Designing a minibinder against a Leptospira glyoxalase-like domain protein

Target sequence: MIHHIAIATDHPDLLKIFYDRLPGIEFEKDNLLSDGSIRSTWFRCGEALIMIEREEFRKGPQALVFDAKSSDIKKQIEMQLGDKIEDRTEYTIYLRDPDGNRIGYSSYPNPWTTQ

Starting binder sequence: GLRKISIRVEVDSKDEAYDAIKEKLEENGLSELLDEIDFSKIFIKRLQLHLPESPFGTVYIFIYSVPLDKKGNRFRININIYILN

Computed backbone of the complex, before any changes:
Amino acid sequence: MIHHIAIATDHPDLLKIFYDRLPGIEFEKDNLLSDGSIRSTWFRCGEALIMIEREEFRKGPQALVFDAKSSDIKKQIEMQLGDKIEDRTEYTIYLRDPDGNRIGYSSYPNPWTTQ
Amino acid sequence: GLRKISIRVEVDSKDEAYDAIKEKLEENGLSELLDEIDFSKIFIKRLQLHLPESPFGTVYIFIYSVPLDKKGNRFRININIYILN
């Protein structure tokens, strides 16, 4: 089980908007610096944390792919993100966050359907 | 693309915030965004504004203030503006 994933960014406030709107992803908390700026902003996907961390550089995974097993979540993904999807396989859809990190949803091992 | 504008002003009273922020927005060609800011709230909570259809394109504005003295008279106001078009 993955405990957490960390993504480095120089604009965590912008990434916060993106991740807060992802289907199946829930805001956990902000951790602030003394000047009130975001040091990190955390999201939860199931039991795993996604930690968006302020750095002077941008670095994220080659791809971060979430489960999309139910028809309800797949329908929500298509409704909310459909115009932002950049690529598809039989099982997986892909888009990008504001830093260009590859983000996806997968129904693997079942083919992606939106019934 | 993405354009980021960061504005930082320090004011000696809350009453100075409007003019200080107005000046910085005008310097960046962003004076139309002034009316979107609720100045009654910038010292109470962090603000996150989303303007999907602005004259500049899609705009996100993040505003927060930090007290600079213990009496609560002086503040630093930080504004990050992201423009996507």
């Amino acid at each position: 089980m993955i405990h957490h994933i960390a993504i480095a960014t120089d604009h965590p406030d912008l990434l916060k908007i993106f991740y807060d709107r992802l289907p199946g992803i829930e805001f956990e908390k902000d951790n602030l610096l003394s000047d009130g700026s975001i040091r990190s902003t955390w999201f939860r996907c199931g039991e795993a944390l996604i930690m968006i961390e302020r750095e002077e550089f941008r670095k994220g995974p080659q791809a971060l792919v979430f489960d999309a097993k139910s028809s309800d979540i797949k329908k929500q993904i298509e409704m909310q993100l459909g115009d932002k999807i950049e690529d598809r396989t039989e099982y997986t859809i892909y888009l990008r966050d504001p830093d260009g990190n590859r983000i996806g949803y997968s129904s693997y091992p079942n083919p992606w359907t939106t019934q | 693309g993405l354009r980021k504008i960061s504005i930082r002003v320090e004011v000696d009273s809350k009453d100075e915030a409007y003019d200080a922020i107005k000046e910085k927005l005008e310097e960046n060609g962003l004076s139309e965004l002034l009316d979107e800011i609720d100045f009654s709230k910038i010292f109470i909570k962090r603000l996150q504004l989303h303007l999907p259809e602005s004259p500049f394109g899609t705009v996100y504005i993040f505003i927060y203030s930090v007290p600079l003295d213990k009496k609560g008279n002086r503040f630093r106001i930080n504004i990050n503006i992201y423009i996507l078009n």

All structures and binding outcomes described here come from computer prediction, not from experiment.

What does K4R/Y82F do to the starting binder? This variant comes out behind in the prediction. The substitutions exchange one positive side chain for another on the binder's first strand and remove a hydroxyl on its fourth. Neither design is placed reliably on the target, so contacts cannot explain the difference. The starting sequence remains the current lead.

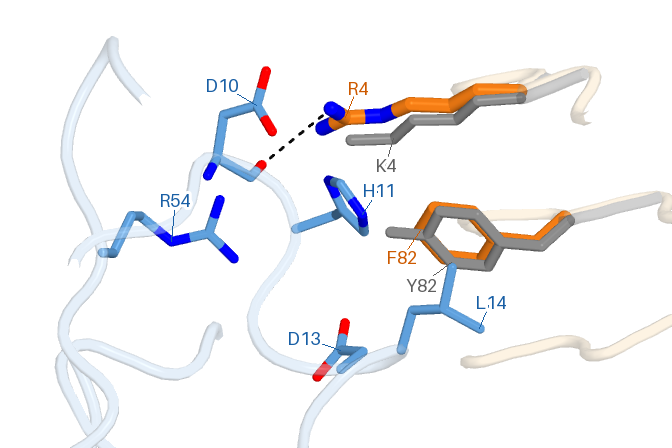
Binder substitutions K4R/Y82F near target H11, D13, L14 and R54, with old side chains in gray, new ones in orange and target residues in blue. Here and below, any dashes link polar atoms that lie close in one sampled model; the text goes by what most predictions agree on, which may be fewer bonds.

How does Q48T/Y64F fare? The modelled interface improves, and the binder now settles into a defined position. T48, on its second strand, rests against target I17, while F64, on the third, lies against the target loop residues G36 and S37. Threonine suits a strand and phenylalanine is less polar than tyrosine, but this comparison cannot divide the credit. Both substitutions carry forward into the new current lead.

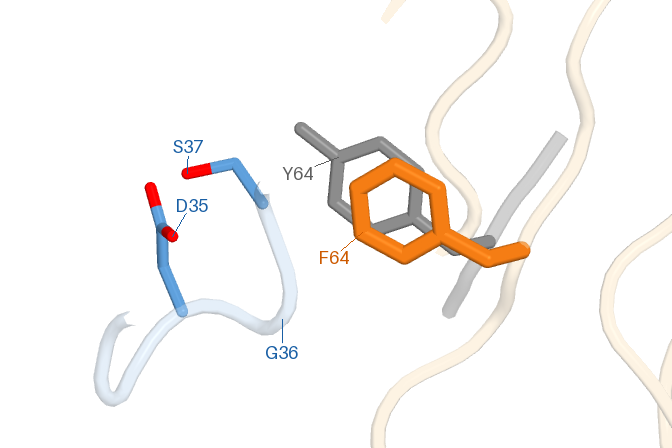
Y64F on the binder, with target D35, G36 and S37.

What happens with L2Y/Y82D? Predicted affinity falls sharply, and the binder loses its defined position. In the current lead, L2 touches target L14, while Y82 covers target H11, D13 and L14 and hydrogen-bonds to D13. Aspartate would remove that ring and bring a negative charge near D13, and tyrosine may be too bulky at position 2. Either could be responsible, and neither is kept.

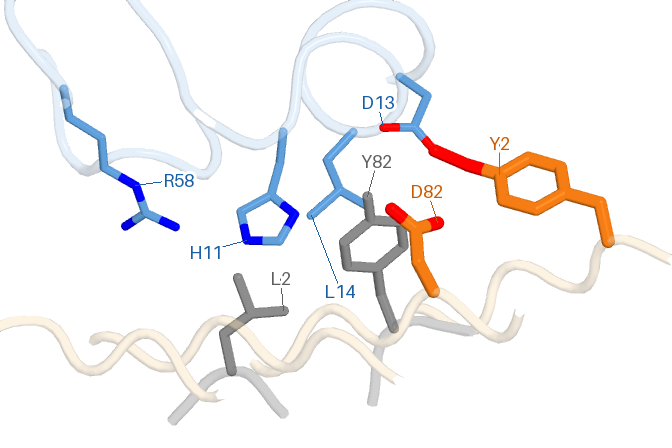
L2Y/Y82D, shown with target H11, D13, L14 and R58.

What if F64Y restores the original tyrosine while T48 stays? Predicted binding is weaker. The contact with target G36 and S37 gives way to an uncertain placement of the whole binder. Only a hydroxyl has been added, which suggests that this loop accommodates a bare ring better. T48 alone is thus not enough to hold the modelled complex, and F64 stays.

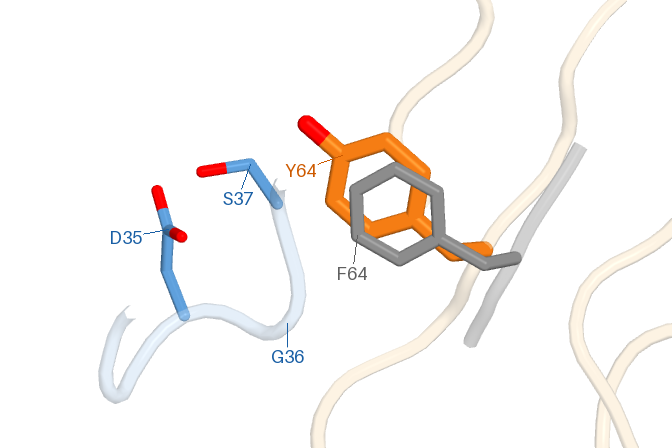
F64Y beside target residues D35, G36 and S37.

What is the effect of H50F, on the binder's second strand? It is predicted to improve binding greatly. Histidine only grazes target R21, whereas phenylalanine sits against it. Binder T48 also gains contact with target K16 and hydrogen-bonds to R21 through both backbone and side chain. An aromatic face suits arginine's flat, charged end and its hydrocarbon stem, so F50 may hold R21 where T48 can reach it. H50F joins the current lead.

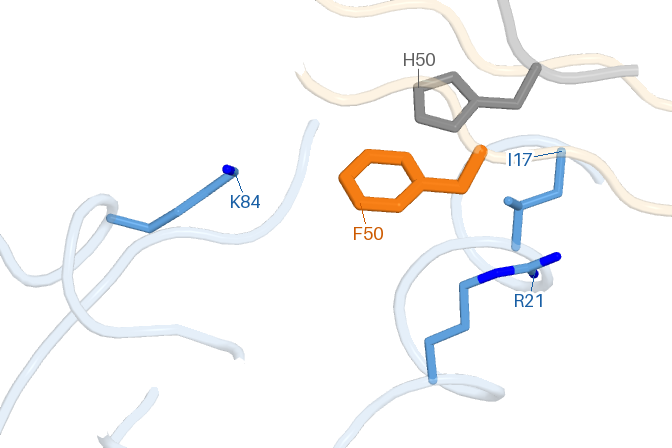
H50F, with target I17, R21 and K84 drawn.

How does F64Y behave now that F50 is present? The modelled interface deteriorates badly. F64 still lies against target G36 and S37 in the current lead, and with tyrosine the binder again has no dependable placement. The added contacts around target R21 apparently cannot offset the hydroxyl, so F64 is retained.

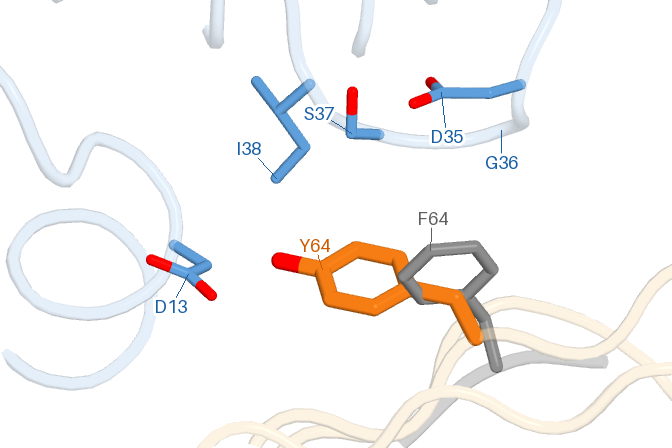
The F64Y variant laid onto the earlier design's pose, with target D13, D35, G36, S37 and I38.

What comes of T48E/F64L? The pair falls far behind in the prediction, with no clear binding arrangement. T48 had touched target K16 and I17 and hydrogen-bonded to R21, while F64 had met target G36 and S37. Glutamate might seem a natural partner for lysine and arginine, but it is longer than threonine and less suited to a strand, and leucine lacks a flat ring. Their effects cannot be separated, and both are dropped.

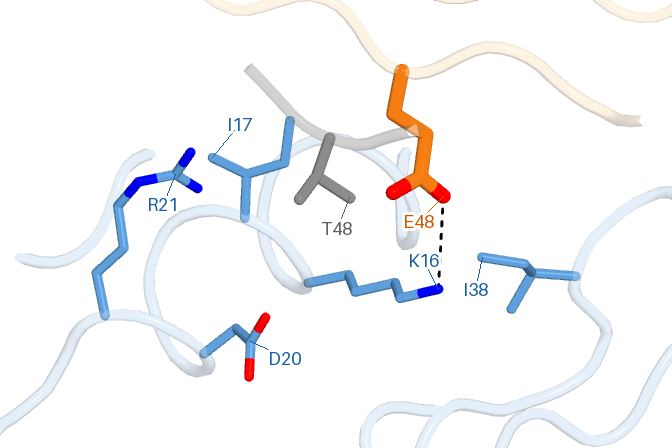
T48E among target K16, I17, D20, R21 and I38.

How does T48Y compare with the current lead? Predicted affinity falls. Tyrosine keeps the contacts with target K16 and I17 but makes neither of threonine's hydrogen bonds to R21, and binder F62 loses touch with K16. The large ring probably disturbs a close fit that the compact threonine allows. T48 stays.

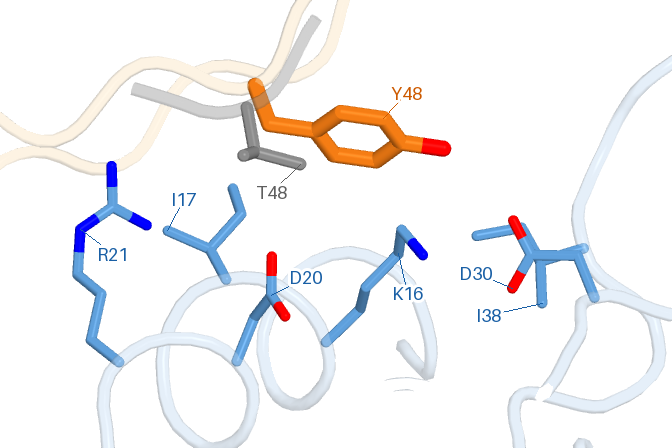
T48Y, shown with target K16, I17, D20, R21, D30 and I38.

What does L2E do on the binder's first strand? It is predicted to impair binding severely. L2 makes a hydrophobic contact with target L14, and with glutamate the complex is no longer well defined. A carboxylate is costly to shield from water against a leucine, which may explain why this modest contact matters so much. The current lead keeps L2.

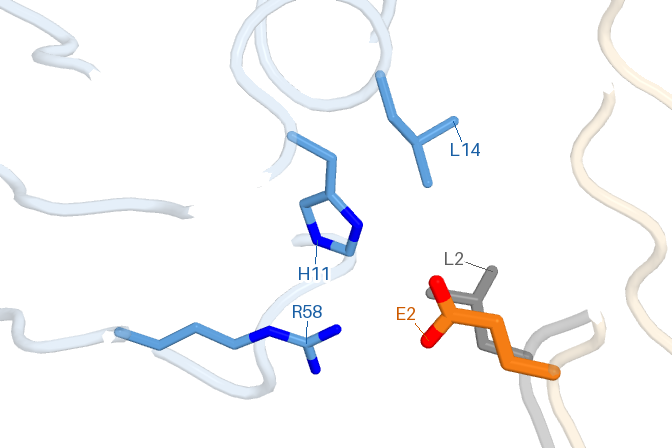
L2E next to target H11, L14 and R58.

What about F64T? Predicted binding is much weaker, and the binder's position becomes uncertain. Threonine suits a strand, but is probably too short to replace the ring against target G36 and S37. Together with the tyrosine results, this suggests that the site needs both reach and a nonpolar tip. F64 remains.

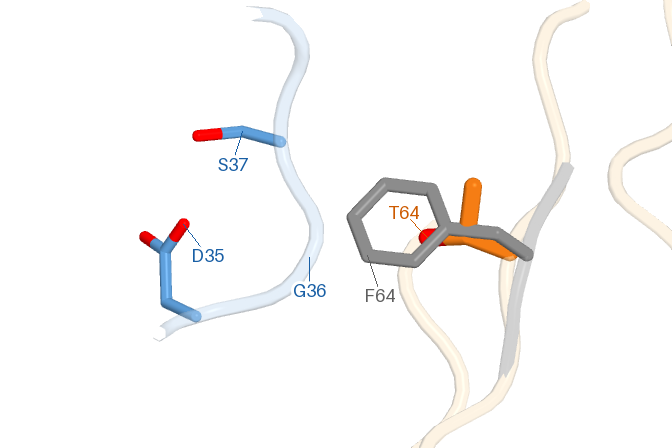
The F64T variant laid onto the earlier design's pose, near target D35, G36 and S37.

What follows from F62L, on the binder's third strand? The modelled interface deteriorates sharply. F62 spans target D13, K16 and I38, whereas the leucine variant finds no reliable placement. Leucine is also hydrophobic, so the breadth and flatness of the ring are the likelier requirement. The substitution is set aside.

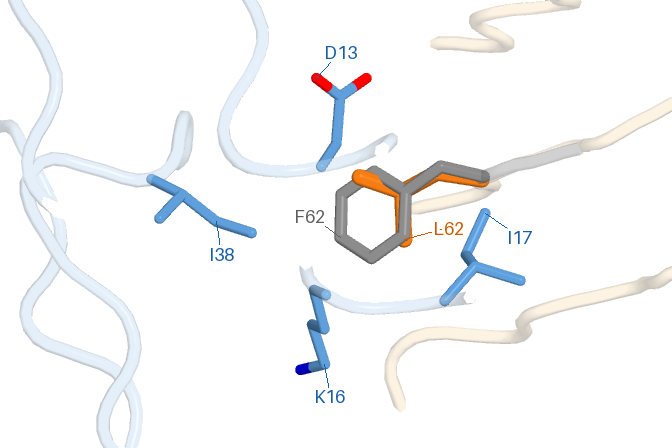
F62L, with target D13, K16, I17 and I38.

How does T48R turn out? It comes out far behind in the prediction. Threonine's contacts with target K16, I17 and R21 are lost along with any well-defined complex. Arginine brings a long, positive side chain toward K16 and R21, so repulsion and crowding are both plausible causes. The current lead is unchanged.

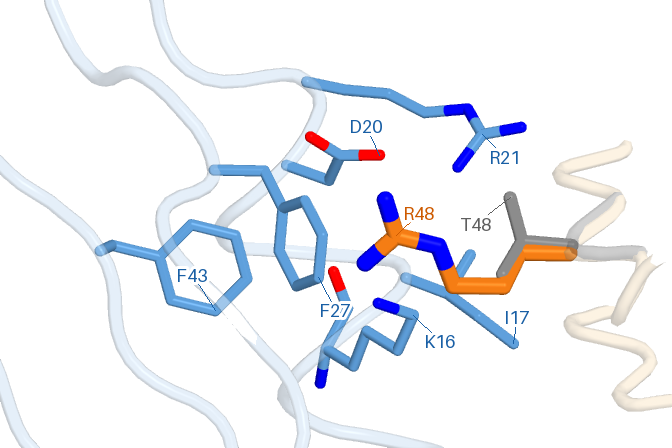
The T48R variant laid onto the earlier design's pose, with target K16, I17, D20 and R21 among the residues drawn.

What is the result of P52A/Y60F? Predicted affinity drops steeply, and the binder cannot be placed with confidence. P52 lies in a binder loop without lasting target contact, while Y60, on the third strand, touches target L14, I17 and P98. Losing proline may loosen the loop, or the tyrosine hydroxyl may matter, although it makes no evident hydrogen bond to the target. The contacts do not settle this, and both original residues stay.

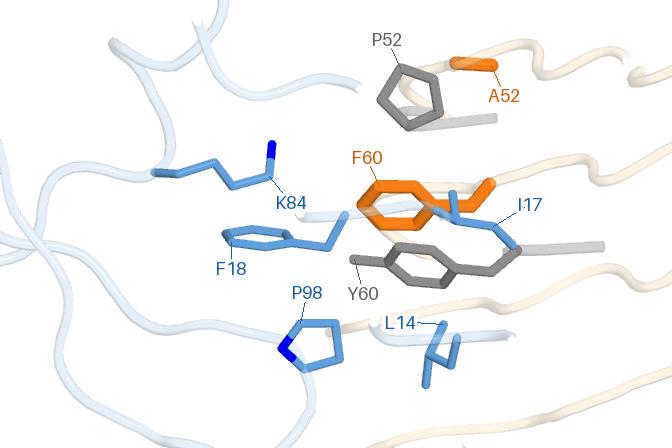
P52A/Y60F, shown with target L14, I17, F18, K84 and P98.

Where does F50P/E53Q leave the design? Predicted binding is far weaker. Replacing binder loop residue E53 removes a negative charge close to target D83, but neither Q53 nor P50 keeps a steady contact with the target. The ring against target R21 is gone, and T48 loses its K16 contact and its hydrogen bonds to R21. These are the interactions that arrived with H50F, so proline, which also disrupts strands, is the likelier cause. E53Q is not tested alone, and neither substitution is kept.

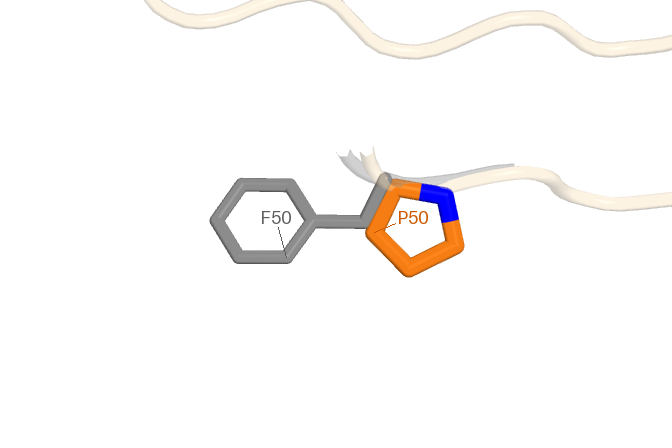
F50P, with the old binder laid onto the new pose and no target residue close enough to be drawn.

What does F62Y change? Predicted affinity rises. Tyrosine touches target D13, K16 and I38 just as phenylalanine does, while binder T48 loses its contact with K16. Keeping the ring probably preserves the fit, and a hydroxyl may suit the charged surroundings, but no new hydrogen bond appears and the contacts do not explain the gain. F62Y is carried into the current lead.

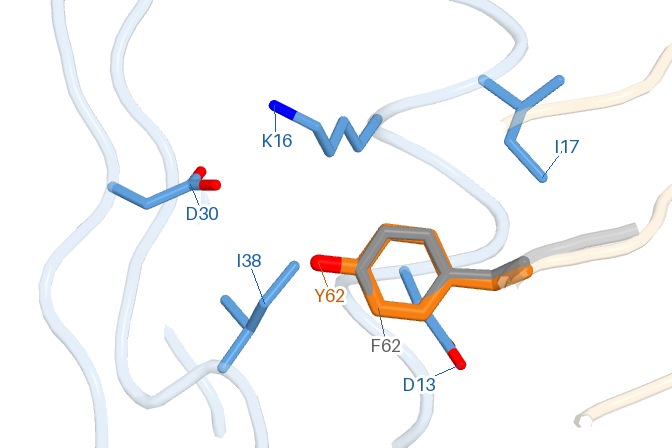
F62Y among target D13, K16, I17, D30 and I38.

How does Y82N perform? It is predicted to impair binding greatly, leaving no settled complex. Y82 lies across target H11, D13 and L14 and hydrogen-bonds to D13. Asparagine can also donate a hydrogen bond, but probably lacks the reach and surface to do both jobs. Because it is neutral, this loss needs no charge repulsion to explain it. Y82 stays.

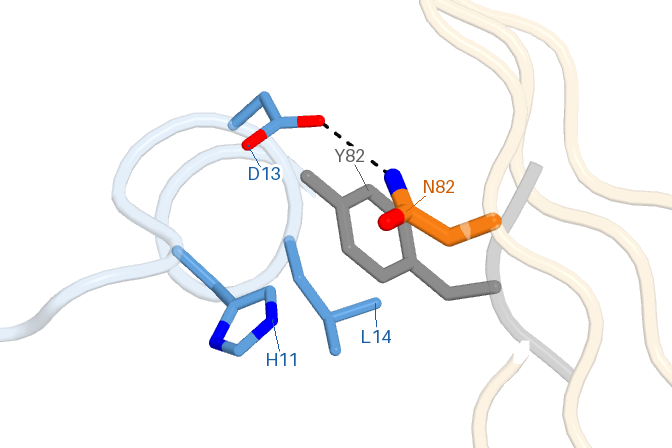
Y82N beside target H11, D13 and L14.

And what happens with Y62R? The modelled interface deteriorates greatly, and the binder's placement becomes unreliable. Y62 covers target D13, K16 and I38. Arginine could in principle pair with D13, but it would also approach the positive K16 and put a flexible chain in place of the ring. As with leucine, the result suggests that this site favors an aromatic side chain, and Y62 is retained.

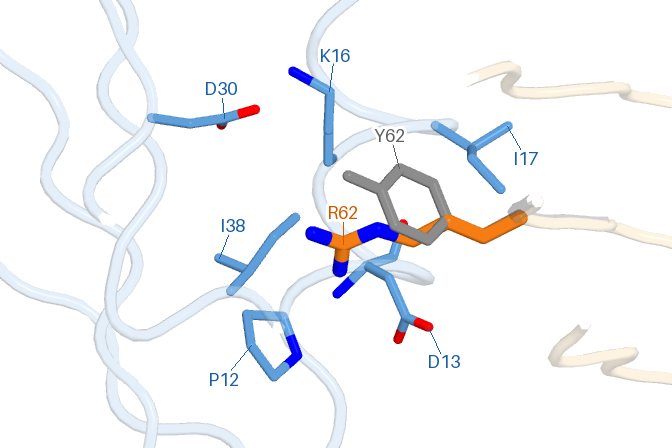
The Y62R variant laid onto the earlier design's pose, with target D13, K16, I17 and I38 among the residues drawn.

The best design overall carries Q48T/H50F/F62Y/Y64F. It comes out far ahead of the starting binder in the prediction, and its interface is modelled with confidence.

Final binder sequence: GLRKISIRVEVDSKDEAYDAIKEKLEENGLSELLDEIDFSKIFIKRLTLFLPESPFGTVYIYIFSVPLDKKGNRFRININIYILN

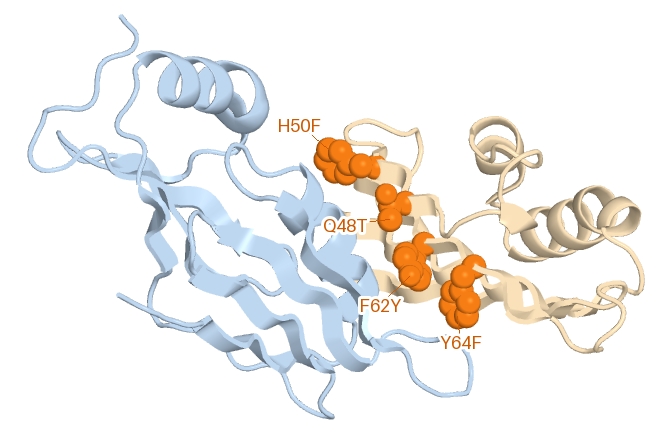
The whole final complex, with the target in pale blue, the binder in pale orange and side chains that differ from the start as orange spheres.

For this target, the predictions favor a binder whose strands lay aromatic side chains across the helical stretch around target D13 to R21 and the loop at target G36 to I38. Target R21 is best met by phenylalanine at binder position 50 together with a compact threonine at 48, which hydrogen-bonds to it and touches target I17. Position 62 favors a ring over target D13, K16 and I38, with tyrosine ahead of phenylalanine. Position 64 shows the opposite preference, favoring plain phenylalanine against target G36 and S37. Position 2 favors hydrophobic leucine against target L14, and position 82 favors tyrosine, which both covers that patch and hydrogen-bonds to target D13.

Other modelled contacts are less well tested. Binder Y60 touches target L14, I17 and P98, but is only changed alongside P52. Binder R46, R76 and N80 are never varied, and hydrogen-bond to the target's G36 backbone, D35 backbone and D13, respectively. Whether removing the like charge between binder E53 and target D83 would help remains open.

The predictions argue against a negative charge at binder position 2, tyrosine or arginine at 48, a hydroxyl-bearing side chain at 64, and giving up the ring at 50, 62, 64 or 82. Although the target surface carries many charges, the predictions favor rings of the proper shape and well-placed hydrogen bonds over any of the added charges tried.